The target is a DUF6922 domain-containing protein from a Rikenellaceae bacterium, possibly a single domain of it: MQNKNDINLFSDYLFWDVRKGSIDLDTNESYVIQRVLEFGQINDWNQLVSRYGLERIVRVAQKLRTLDPKALSFISCISSTPKITFRCFTSKPSVQTL

The starting binder is an antibody Fv: VH: QVQLVESGGGVVQPGRSLRLSCAASGFDVYDYNMHWVRQAPGKGLEWVAVMTRFIDISDYVDSVKGRFTISRDNSKNTLYLQMNRLRAEDTAVYYCARLRMGKYGDNPPVIIKTIDVWGQGTTVTVSS VL: DIQMTQSPSSLSASVGDRVTITCRASQGNSNNLGWYQQKPGKAPKRLIYAASILASGVPSRFSGSGSGTEFTLTISSVQPEDFVTYYCLQFYGPQATFGGGTKVEIK

The predicted pose of the binder on its target:
């Protein structure tokens, strides 16, 4: 029971557009990883590494369609993985305005 | 340039099914939370359902839960609403709507949500 | 569950009048309240987002204010095209809740 719903160890504000209980850490890993990389605090990052490990986080991050430049720099730096290997670095950026 | 066009409405008997479509242009439906909103004749707006951007998580108003299914076909850039076991109270104009989100600041950011694009609606009439 | 109480349900005004419409939420949330205008037979149009920010292309006679549980839309000088229906909208997680609407009628 406790291990299945580890989503509660992550900050609530990360999941502003879903019911937090709807998230499955296995099938929705790319959603969780991206949210923590872009908006998470140090405790969220620690939880992310504890759950997935750095290698898996990098592999998922490399396939993300978009990723904030600061988040990309962070994950590239700490994993020693070149930015050019990330899909979001080589793709055309999306423009979104309110 | 940004546009939403609903289709698939009609007149059906109670208990029957309809599938509504919402074709999007000028943006990818994958990138946004997409909503259905309905308006019964002479009544106000009622939120019906949402499909979350990037992932296949959905949510519904209680009155349609178990009967309606929202879905998305990214290759056709189209949102759907499958409506089963229709009731007279489901009679309404159904609008497709795009949610836009913005962030300001860092750790934690301030999140802003707004519906910025609406379709013109498609009419569903459930009558015997 | 957030319930939105919008008042009044209808009001009468003359061209040039100041109009005030209020929405009250059953519990506090972020200031993500929006205001929408709907002309008969048409889709809603966004006026205000984040409680007080005017959407692009919306005339400056529209303004929004409020926070927490009580929000107000003001039309400083009503024009002939403004005699239509207005709705507030609030989000809670993935869900959305509309107010009951306010029909603004010519006196």
């Amino acid at each position: 029971m406790q291990n299945k719903n580890d989503i509660n160890l992550f900050s609530d504000y990360l999941f502003w557009d879903v019911r937090k209980g709807s998230i499955d850490l296995d099938t929705n890993e790319s959603y969780v990883i991206q949210r923590v990389l872009e908006f998470g605090q140090i405790n969220d990052w620690n939880q992310l590494v504890s759950r997935y490990g750095l290698e898996r986080i990098v592999r998922v991050a490399q396939k993300l369609r978009t990723l904030d430049p600061k988040a990309l720099s962070f994950i590239s730096c700490i994993s020693s993985t070149p930015k050019i290997t990330f899909r979001c670095f080589t793709s055309k950026p999306s423009v979104q305005t309110l | 340039q940004v546009q939403l066009v609903e289709s698939g409405g009609g007149v059906v008997q109670p208990g029957r099914s309809l599938r509504l479509s919402c074709a999007a242009s000028g943006f990818d439906v994958y990138d946004y939370n997409m909503h259905w909103v309905r308006q019964a004749p002479g009544k106000g707006l009622e939120w019906v359902a949402v499909m979350t951007r990037f992932i296949d998580i959905s949510d519904y108003v209680d009155s349609v839960k178990g009967r309606f299914t929202i879905s998305r076909d990214n290759s056709k850039n189209t949102l759907y609403l499958q409506m089963n076991r229709l009731r007279a109270e489901d009679t309404a104009v159904y609008y497709c709507a795009r949610l836009r989100m913005g962030k300001y600041g860092d750790n934690p950011p301030v999140i802003i949500k707004t519906i910025d694009v609406w379709g013109q609606g498609t009419t569903v009439t459930v009558s015997s | 569950d957030i319930q939105m109480t919008q008042s009044p349900s209808s009001l009468s005004a003359s061209v040039g009048d100041r109009v005030t419409i209020t929405c009250r939420a059953s519990q506090g949330n972020s200031n993500n309240l929006g205001w929408y205008q709907q002309k008969p037979g048409k889709a809603p149009k966004r006026l205000i987002y984040a409680a007080s920010i005017l959407a692009s292309g919306v005339p400056s006679r529209f303004s929004g204010s409020g926070s927490g549980t009580e929000f107000t839309l003001t039309i400083s000088s009503v024009q002939p095209e403004d005699f239509v229906t207005y709705y507030c909208l609030q989000f809670y997680g993935p869900q959305a809740t509309f107010g009951g609407g306010t029909k603004v009628e010519i006196k």

The site combines a loop bearing W16, D17, V18 and R19, a helical surface including Y31, R35, E38 and F39, the region around R65, and the tail ending at L98. Binder residues carry the prefix H: (heavy chain) or L: (light chain) and are numbered sequentially along each chain; target residues have no prefix. Every structure and outcome here is computed, and none is measured. Each mutant is compared with the parent sequence, meaning the best design at that point.

## Mutant 1: H:I57Y

In CDR-H2, H:I57 rests against V18. Given H:I57Y, the model would expect improved binding, and the mutant becomes the parent sequence. The tyrosine keeps V18, reaches S22 and hydrogen-bonds to the R19 backbone. A large ring with a polar tip probably suits this mixture of hydrophobic surface and exposed backbone.

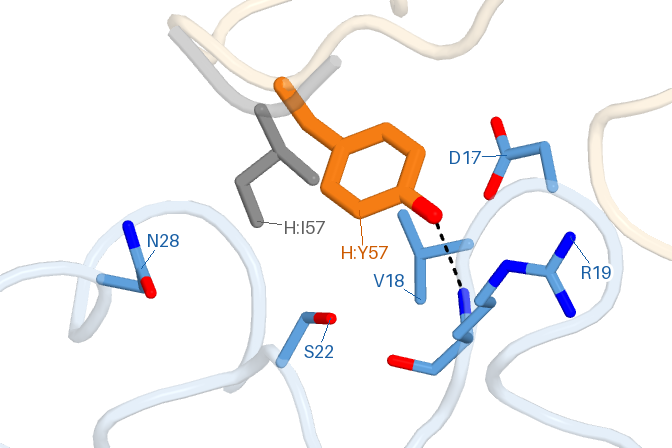
H:I57Y beside D17, V18, R19 and S22, with the old side chain gray, the new one orange and target residues blue. Throughout, dashed lines are the polar contacts of just the one model drawn; the text counts only contacts that most of the models share.

## Mutant 2: L:Q95D

L:Q95, in CDR-L3, only grazes R19. Variant L:Q95D is predicted to be a weaker binder and is set aside. The aspartate remains peripheral and forms no salt bridge with R19, while L:P94 loses R19, and H:N33 and H:T52 lose D17. The added charge may unsettle the neighbouring contacts without finding a partner.

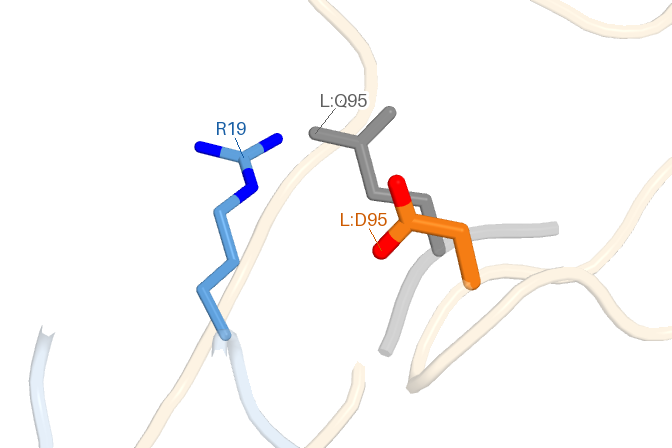
L:Q95D near R19.

## Mutant 3: H:T52I/H:F54Y

In CDR-H2, H:T52 hydrogen-bonds to the D17 backbone and H:F54 lies against Q34. Predicted affinity improves with H:T52I/H:F54Y, and both changes are kept. The isoleucine trades the hydrogen bond for packing on D17 and V18, while the aromatic ring moves to R65. Better coverage of the loop and a favorable tyrosine–arginine contact could both contribute, but this mutant cannot separate them.

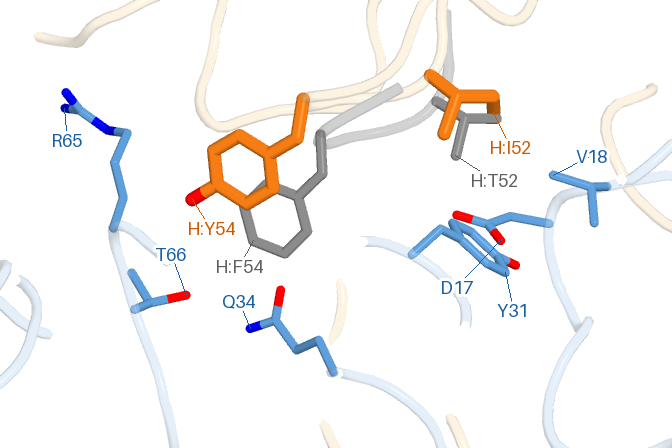
H:T52I/H:F54Y with D17, V18, Q34 and R65.

## Mutant 4: H:Y54F/H:Y57T

H:Y54 sits against R65, while H:Y57 covers V18, S22 and I23 and hydrogen-bonds to S22 and the R19 backbone. Computed against the parent sequence, H:Y54F/H:Y57T is strongly negative for binding and is dropped. The phenylalanine returns to Q34, and the short threonine makes only glancing contact with V18 and S22, without the hydrogen bonds. Either loss could be responsible.

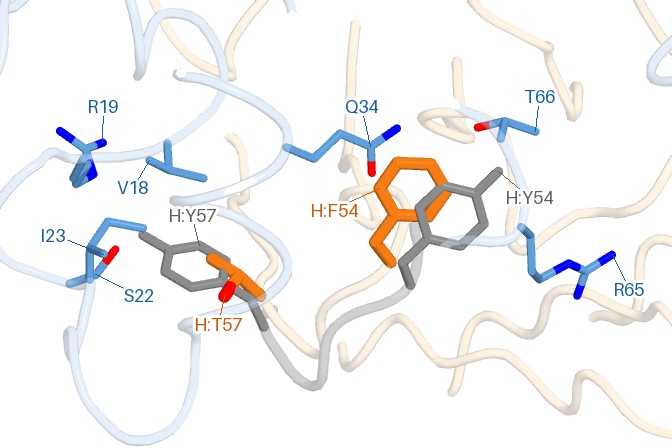
H:Y54F/H:Y57T with V18, R19, S22, Q34 and R65.

## Mutant 5: H:Y54F/H:I55L

H:Y54 contacts R65, and its neighbour H:I55 leans on Y31. Given H:Y54F/H:I55L, the model would expect greatly diminished binding, so the parent sequence stands. The leucine retains Y31 and adds N28, while the phenylalanine again leaves R65 for Q34. Two large declines now share H:Y54F, which suggests that the hydroxyl helps position this ring, although neither isolates the change.

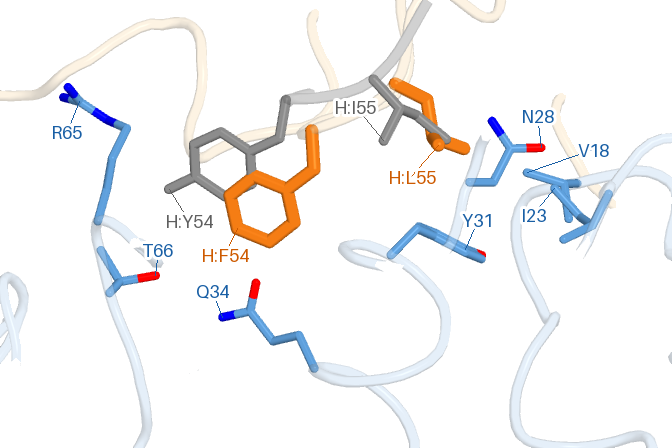
H:Y54F/H:I55L with N28, Y31, Q34 and R65.

## Mutant 6: H:Y57R

H:Y57 spans V18, S22 and I23, with hydrogen bonds to S22 and the R19 backbone. Variant H:Y57R behaves in the model as a compromised binder and is not kept. The arginine hydrogen-bonds to N28 and the S22 backbone but gives up the packing. Length and polarity apparently cannot replace a ring lying across V18.

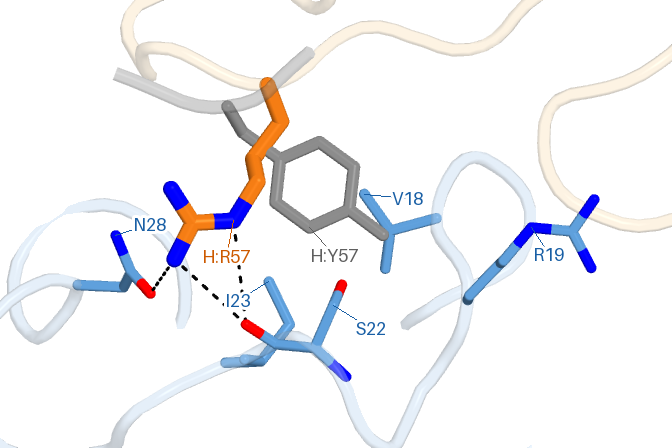
H:Y57R among V18, R19, S22, I23 and N28.

## Mutant 7: L:Y92E/L:P94V

In CDR-L3, L:Y92 has no consistent partner on the target, whereas L:P94 fits against D17, V18 and R19. Predicted affinity falls sharply with L:Y92E/L:P94V, and the pair is discarded. The model cannot place this mutant reliably, so no new contacts can be described. The proline is the more obvious suspect, but the tyrosine could also support the loop.

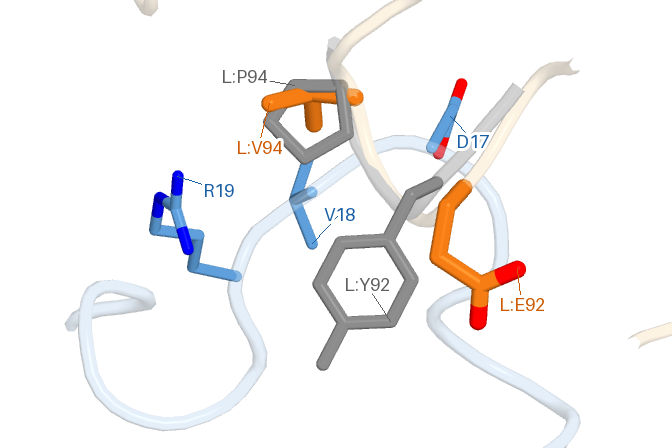
L:Y92E/L:P94V laid onto the pose of the parent sequence, near D17, V18 and R19.

## Mutant 8: H:K103R/L:Q95L

H:K103, in CDR-H3, lies along F39 and forms a salt bridge with D68; L:Q95 is at the fringe of R19. Computed against the parent sequence, H:K103R/L:Q95L is essentially flat for binding, and neither change is adopted. The arginine keeps F39 but exchanges the salt bridge for a hydrogen bond to the E38 backbone. The leucine stays marginal, and L:R46 loses its hydrogen bond to the L98 backbone. The changes may be individually neutral, or they may cancel.

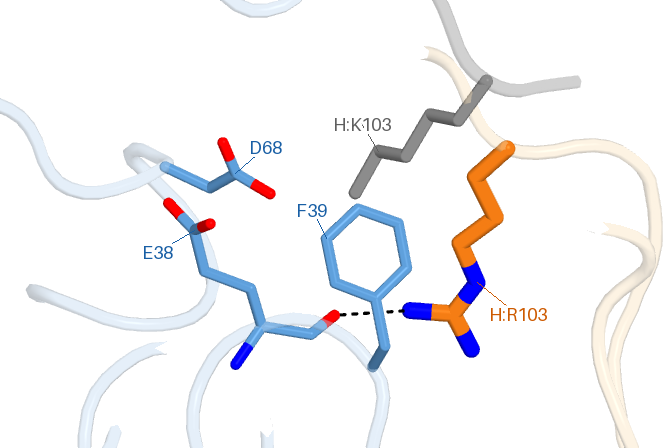
H:K103R with E38, F39 and D68.

## Mutant 9: H:I55L/H:N107A

H:I55 contacts Y31, and H:N107 in CDR-H3 brushes Q41. Given H:I55L/H:N107A, the model would expect roughly unaltered binding, and the parent sequence is retained. The leucine again touches N28 and Y31, and the alanine remains at the edge of Q41. Since leucine is tolerated here, H:Y54F becomes the likelier cause of the decline in mutant 5.

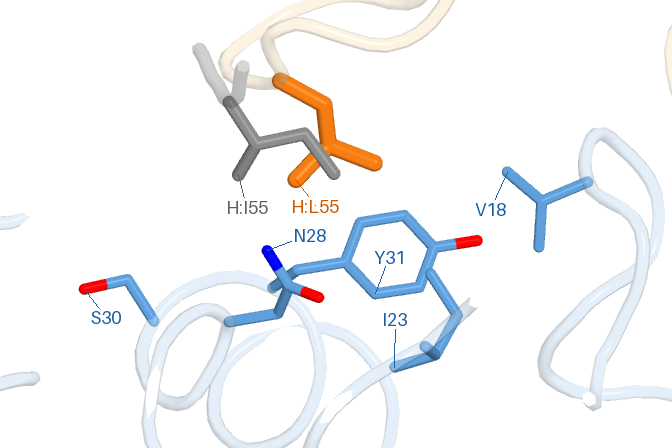
H:I55L with V18, I23, N28 and Y31.

## Mutant 10: L:P94T

L:P94 nestles against D17, V18 and R19. Variant L:P94T is predicted to be a severely compromised binder and is dropped. No dependable arrangement of the complex emerges. Threonine is similar in size but lacks the ring that restricts the backbone, so the proline may be shaping CDR-L3 as well as touching the target.

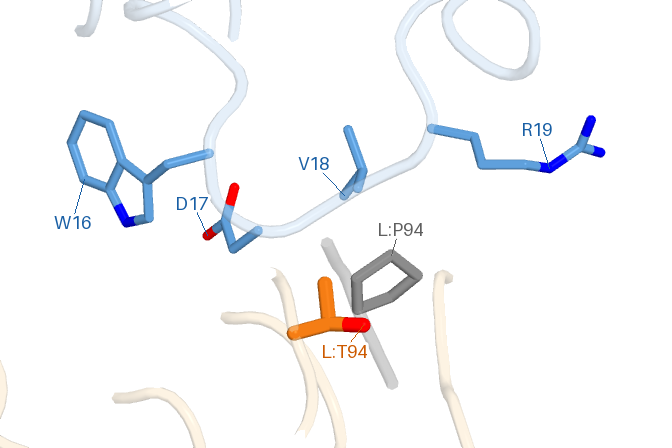
L:P94T beside W16, D17, V18 and R19.

## Mutant 11: L:P94V

The same proline, facing D17, V18 and R19, is now replaced by valine alone. Predicted affinity is far lower with L:P94V, and the proline stays. The pose is again uncertain, and this change is sufficient to account for mutant 7. Neither a polar nor a hydrophobic replacement serves, which points to proline's particular geometry.

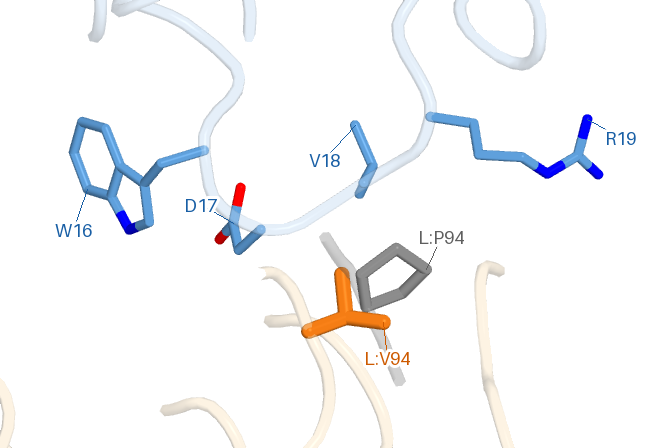
L:P94V beside W16, D17, V18 and R19.

## Mutant 12: H:K103R

H:K103 contacts F39 and pairs with D68. Computed against the parent sequence, H:K103R is positive for binding and is carried forward. The arginine lies on F39 and hydrogen-bonds to the E38 backbone. Elsewhere, H:L99 meets W16 and H:R53 gains a salt bridge with E38, though it also approaches the like-charged R35. The broad guanidinium group may suit an aromatic surface beside a backbone carbonyl. By comparison, L:Q95L appears to offset this benefit in mutant 8.

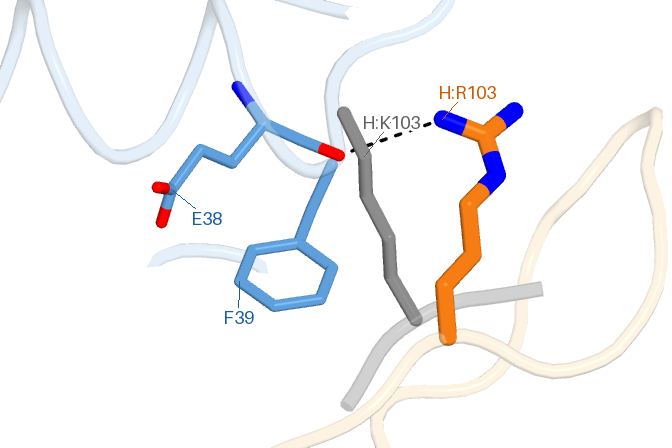
H:K103R with E38 and F39, the earlier binder laid onto the new pose.

## Mutant 13: H:P108F/L:G93W

H:P108, in CDR-H3, rests on Q41, and L:G93, in CDR-L3, skims W16 and D17. Given H:P108F/L:G93W, the model would expect much weaker binding, and both changes are rejected. There is no trustworthy pose to inspect. Each change puts a bulky aromatic in place of a residue with unusual backbone preferences, so crowding or loop distortion at either position is plausible.

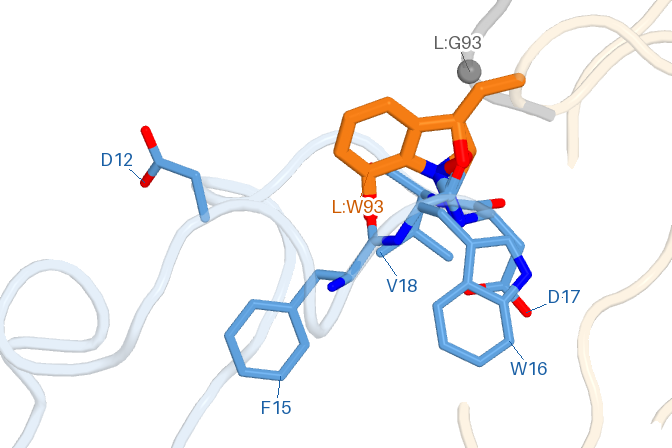
L:G93W near F15, W16, D17 and V18.

## Mutant 14: H:Y57I

H:Y57 covers V18 and S22 and hydrogen-bonds to the R19 backbone. Variant H:Y57I, which restores the original residue, is modelled as a poorer binder, so tyrosine remains. The isoleucine makes only faint contact with V18, S22, I23 and N28, and H:Y54 loses a hydrogen bond to T66. Together with the threonine and arginine mutants, this suggests that the position needs both broad packing and polar reach.

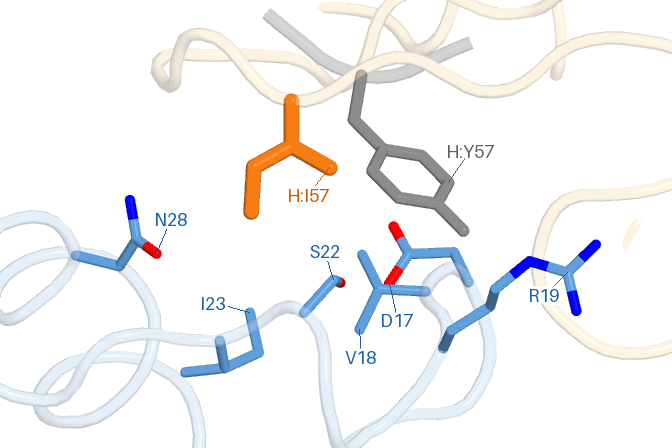
H:Y57I among V18, R19, S22, I23 and N28.

## Mutant 15: H:D28T/H:R103K

H:D28, in CDR-H1, forms a salt bridge with R65, and H:R103 engages F39 and the E38 backbone. Predicted affinity declines with H:D28T/H:R103K, and the parent sequence stands. The neutral threonine scarcely reaches R65. The lysine preserves both arginine contacts and pairs with D68, so its own contacts do not explain the earlier preference for arginine. However, the H:R53–E38 and H:L99–W16 contacts disappear, and both changes may carry a cost.

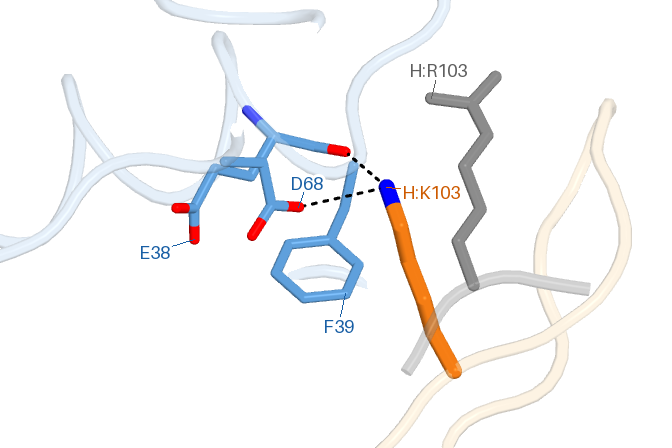
H:R103K with E38, F39 and D68.

## Mutant 16: H:I52M/H:P109R

H:I52 packs against D17 and V18, and H:P109, in CDR-H3, against F39. Computed against the parent sequence, H:I52M/H:P109R is strongly negative for binding and is discarded. The methionine extends to Y31, and the arginine leaves F39 to contact and hydrogen-bond with Y13. Meanwhile, the H:N33–D17 hydrogen bond and H:R53–E38 salt bridge are lost. The longer side chains may displace their neighbours, but neither can be singled out.

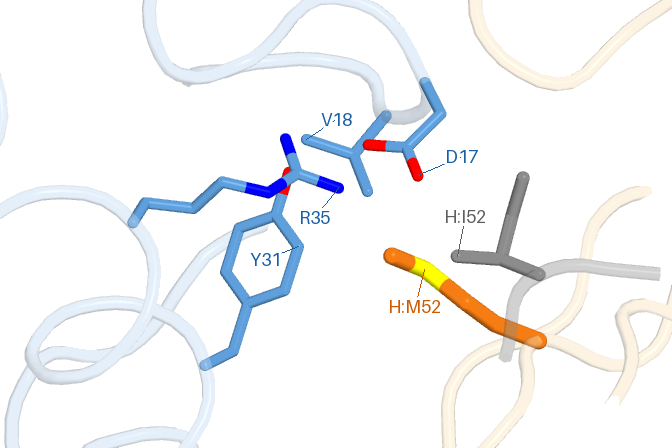
H:I52M with D17, V18, Y31 and R35.

## Mutant 17: H:I55L/H:P109G

H:I55 lies against Y31 and H:P109 against F39. Given H:I55L/H:P109G, the model would expect improved binding, and both changes are kept. The leucine maintains the Y31 contact, the glycine only brushes Y13 and Q41, and H:M101 now reaches F39. Glycine may free CDR-H3 to settle around F39. The neutral result of mutant 9 is consistent with glycine being the contributor, but neither change is tested alone.

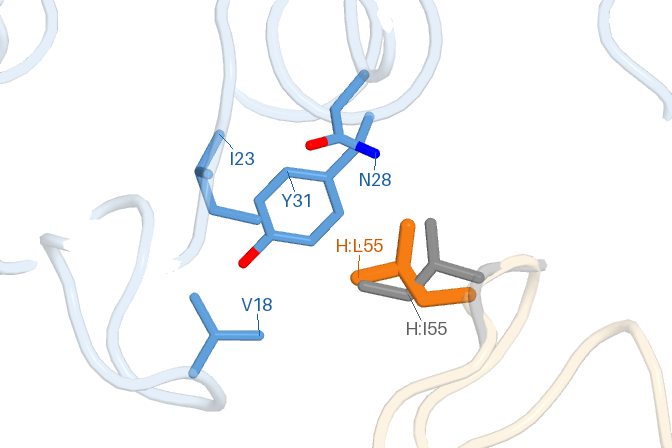
H:I55L with V18, I23, N28 and Y31.

## What the target favors

Mutant 17 is the best design overall, carrying H:T52I/H:F54Y/H:I55L/H:I57Y/H:K103R/H:P109G. Its interface is modelled with confidence, and it is predicted to bind far better than the starting antibody.

Its sequence is: VH: QVQLVESGGGVVQPGRSLRLSCAASGFDVYDYNMHWVRQAPGKGLEWVAVMIRYLDYSDYVDSVKGRFTISRDNSKNTLYLQMNRLRAEDTAVYYCARLRMGRYGDNPGVIIKTIDVWGQGTTVTVSS VL: DIQMTQSPSSLSASVGDRVTITCRASQGNSNNLGWYQQKPGKAPKRLIYAASILASGVPSRFSGSGSGTEFTLTISSVQPEDFVTYYCLQFYGPQATFGGGTKVEIK

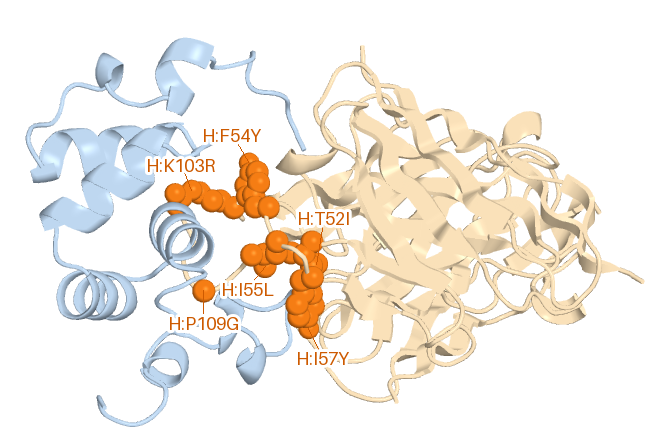
The final complex, with the target pale blue, the binder pale orange and side chains that differ from the start shown as orange spheres.

At the loop from D17 to R19, the predictions most clearly favor tyrosine at H:57, for packing and a backbone hydrogen bond, and proline at L:94. H:I52 adds packing, while H:N33 and H:D59 supply polar partners for D17 and R19. Around R65, they favor acidic residues at H:28 and H:31 and tyrosine at H:54, although the support comes from contacts and paired changes. Y31 appears to accept either isoleucine or leucine at H:55.

W16 and F39 form a hydrophobic centre covered by H:M101 and H:I111, with H:L99 and L:F91 also meeting W16. At its edge, arginine is preferred to lysine at H:103, and glycine is compatible with the best result at H:109. H:I112 and L:Y49 hold L98 in the tail, though these positions are untested.

The predictions argue against replacing L:P94 or H:Y57, removing the H:Y54 hydroxyl, or placing aspartate, and probably leucine, at L:95. Larger residues fare badly in the pairs tried at H:108 with L:93 and at H:52 with H:109. Overall, the model favors side chains that combine packing with polar contact while leaving neighbouring interactions intact.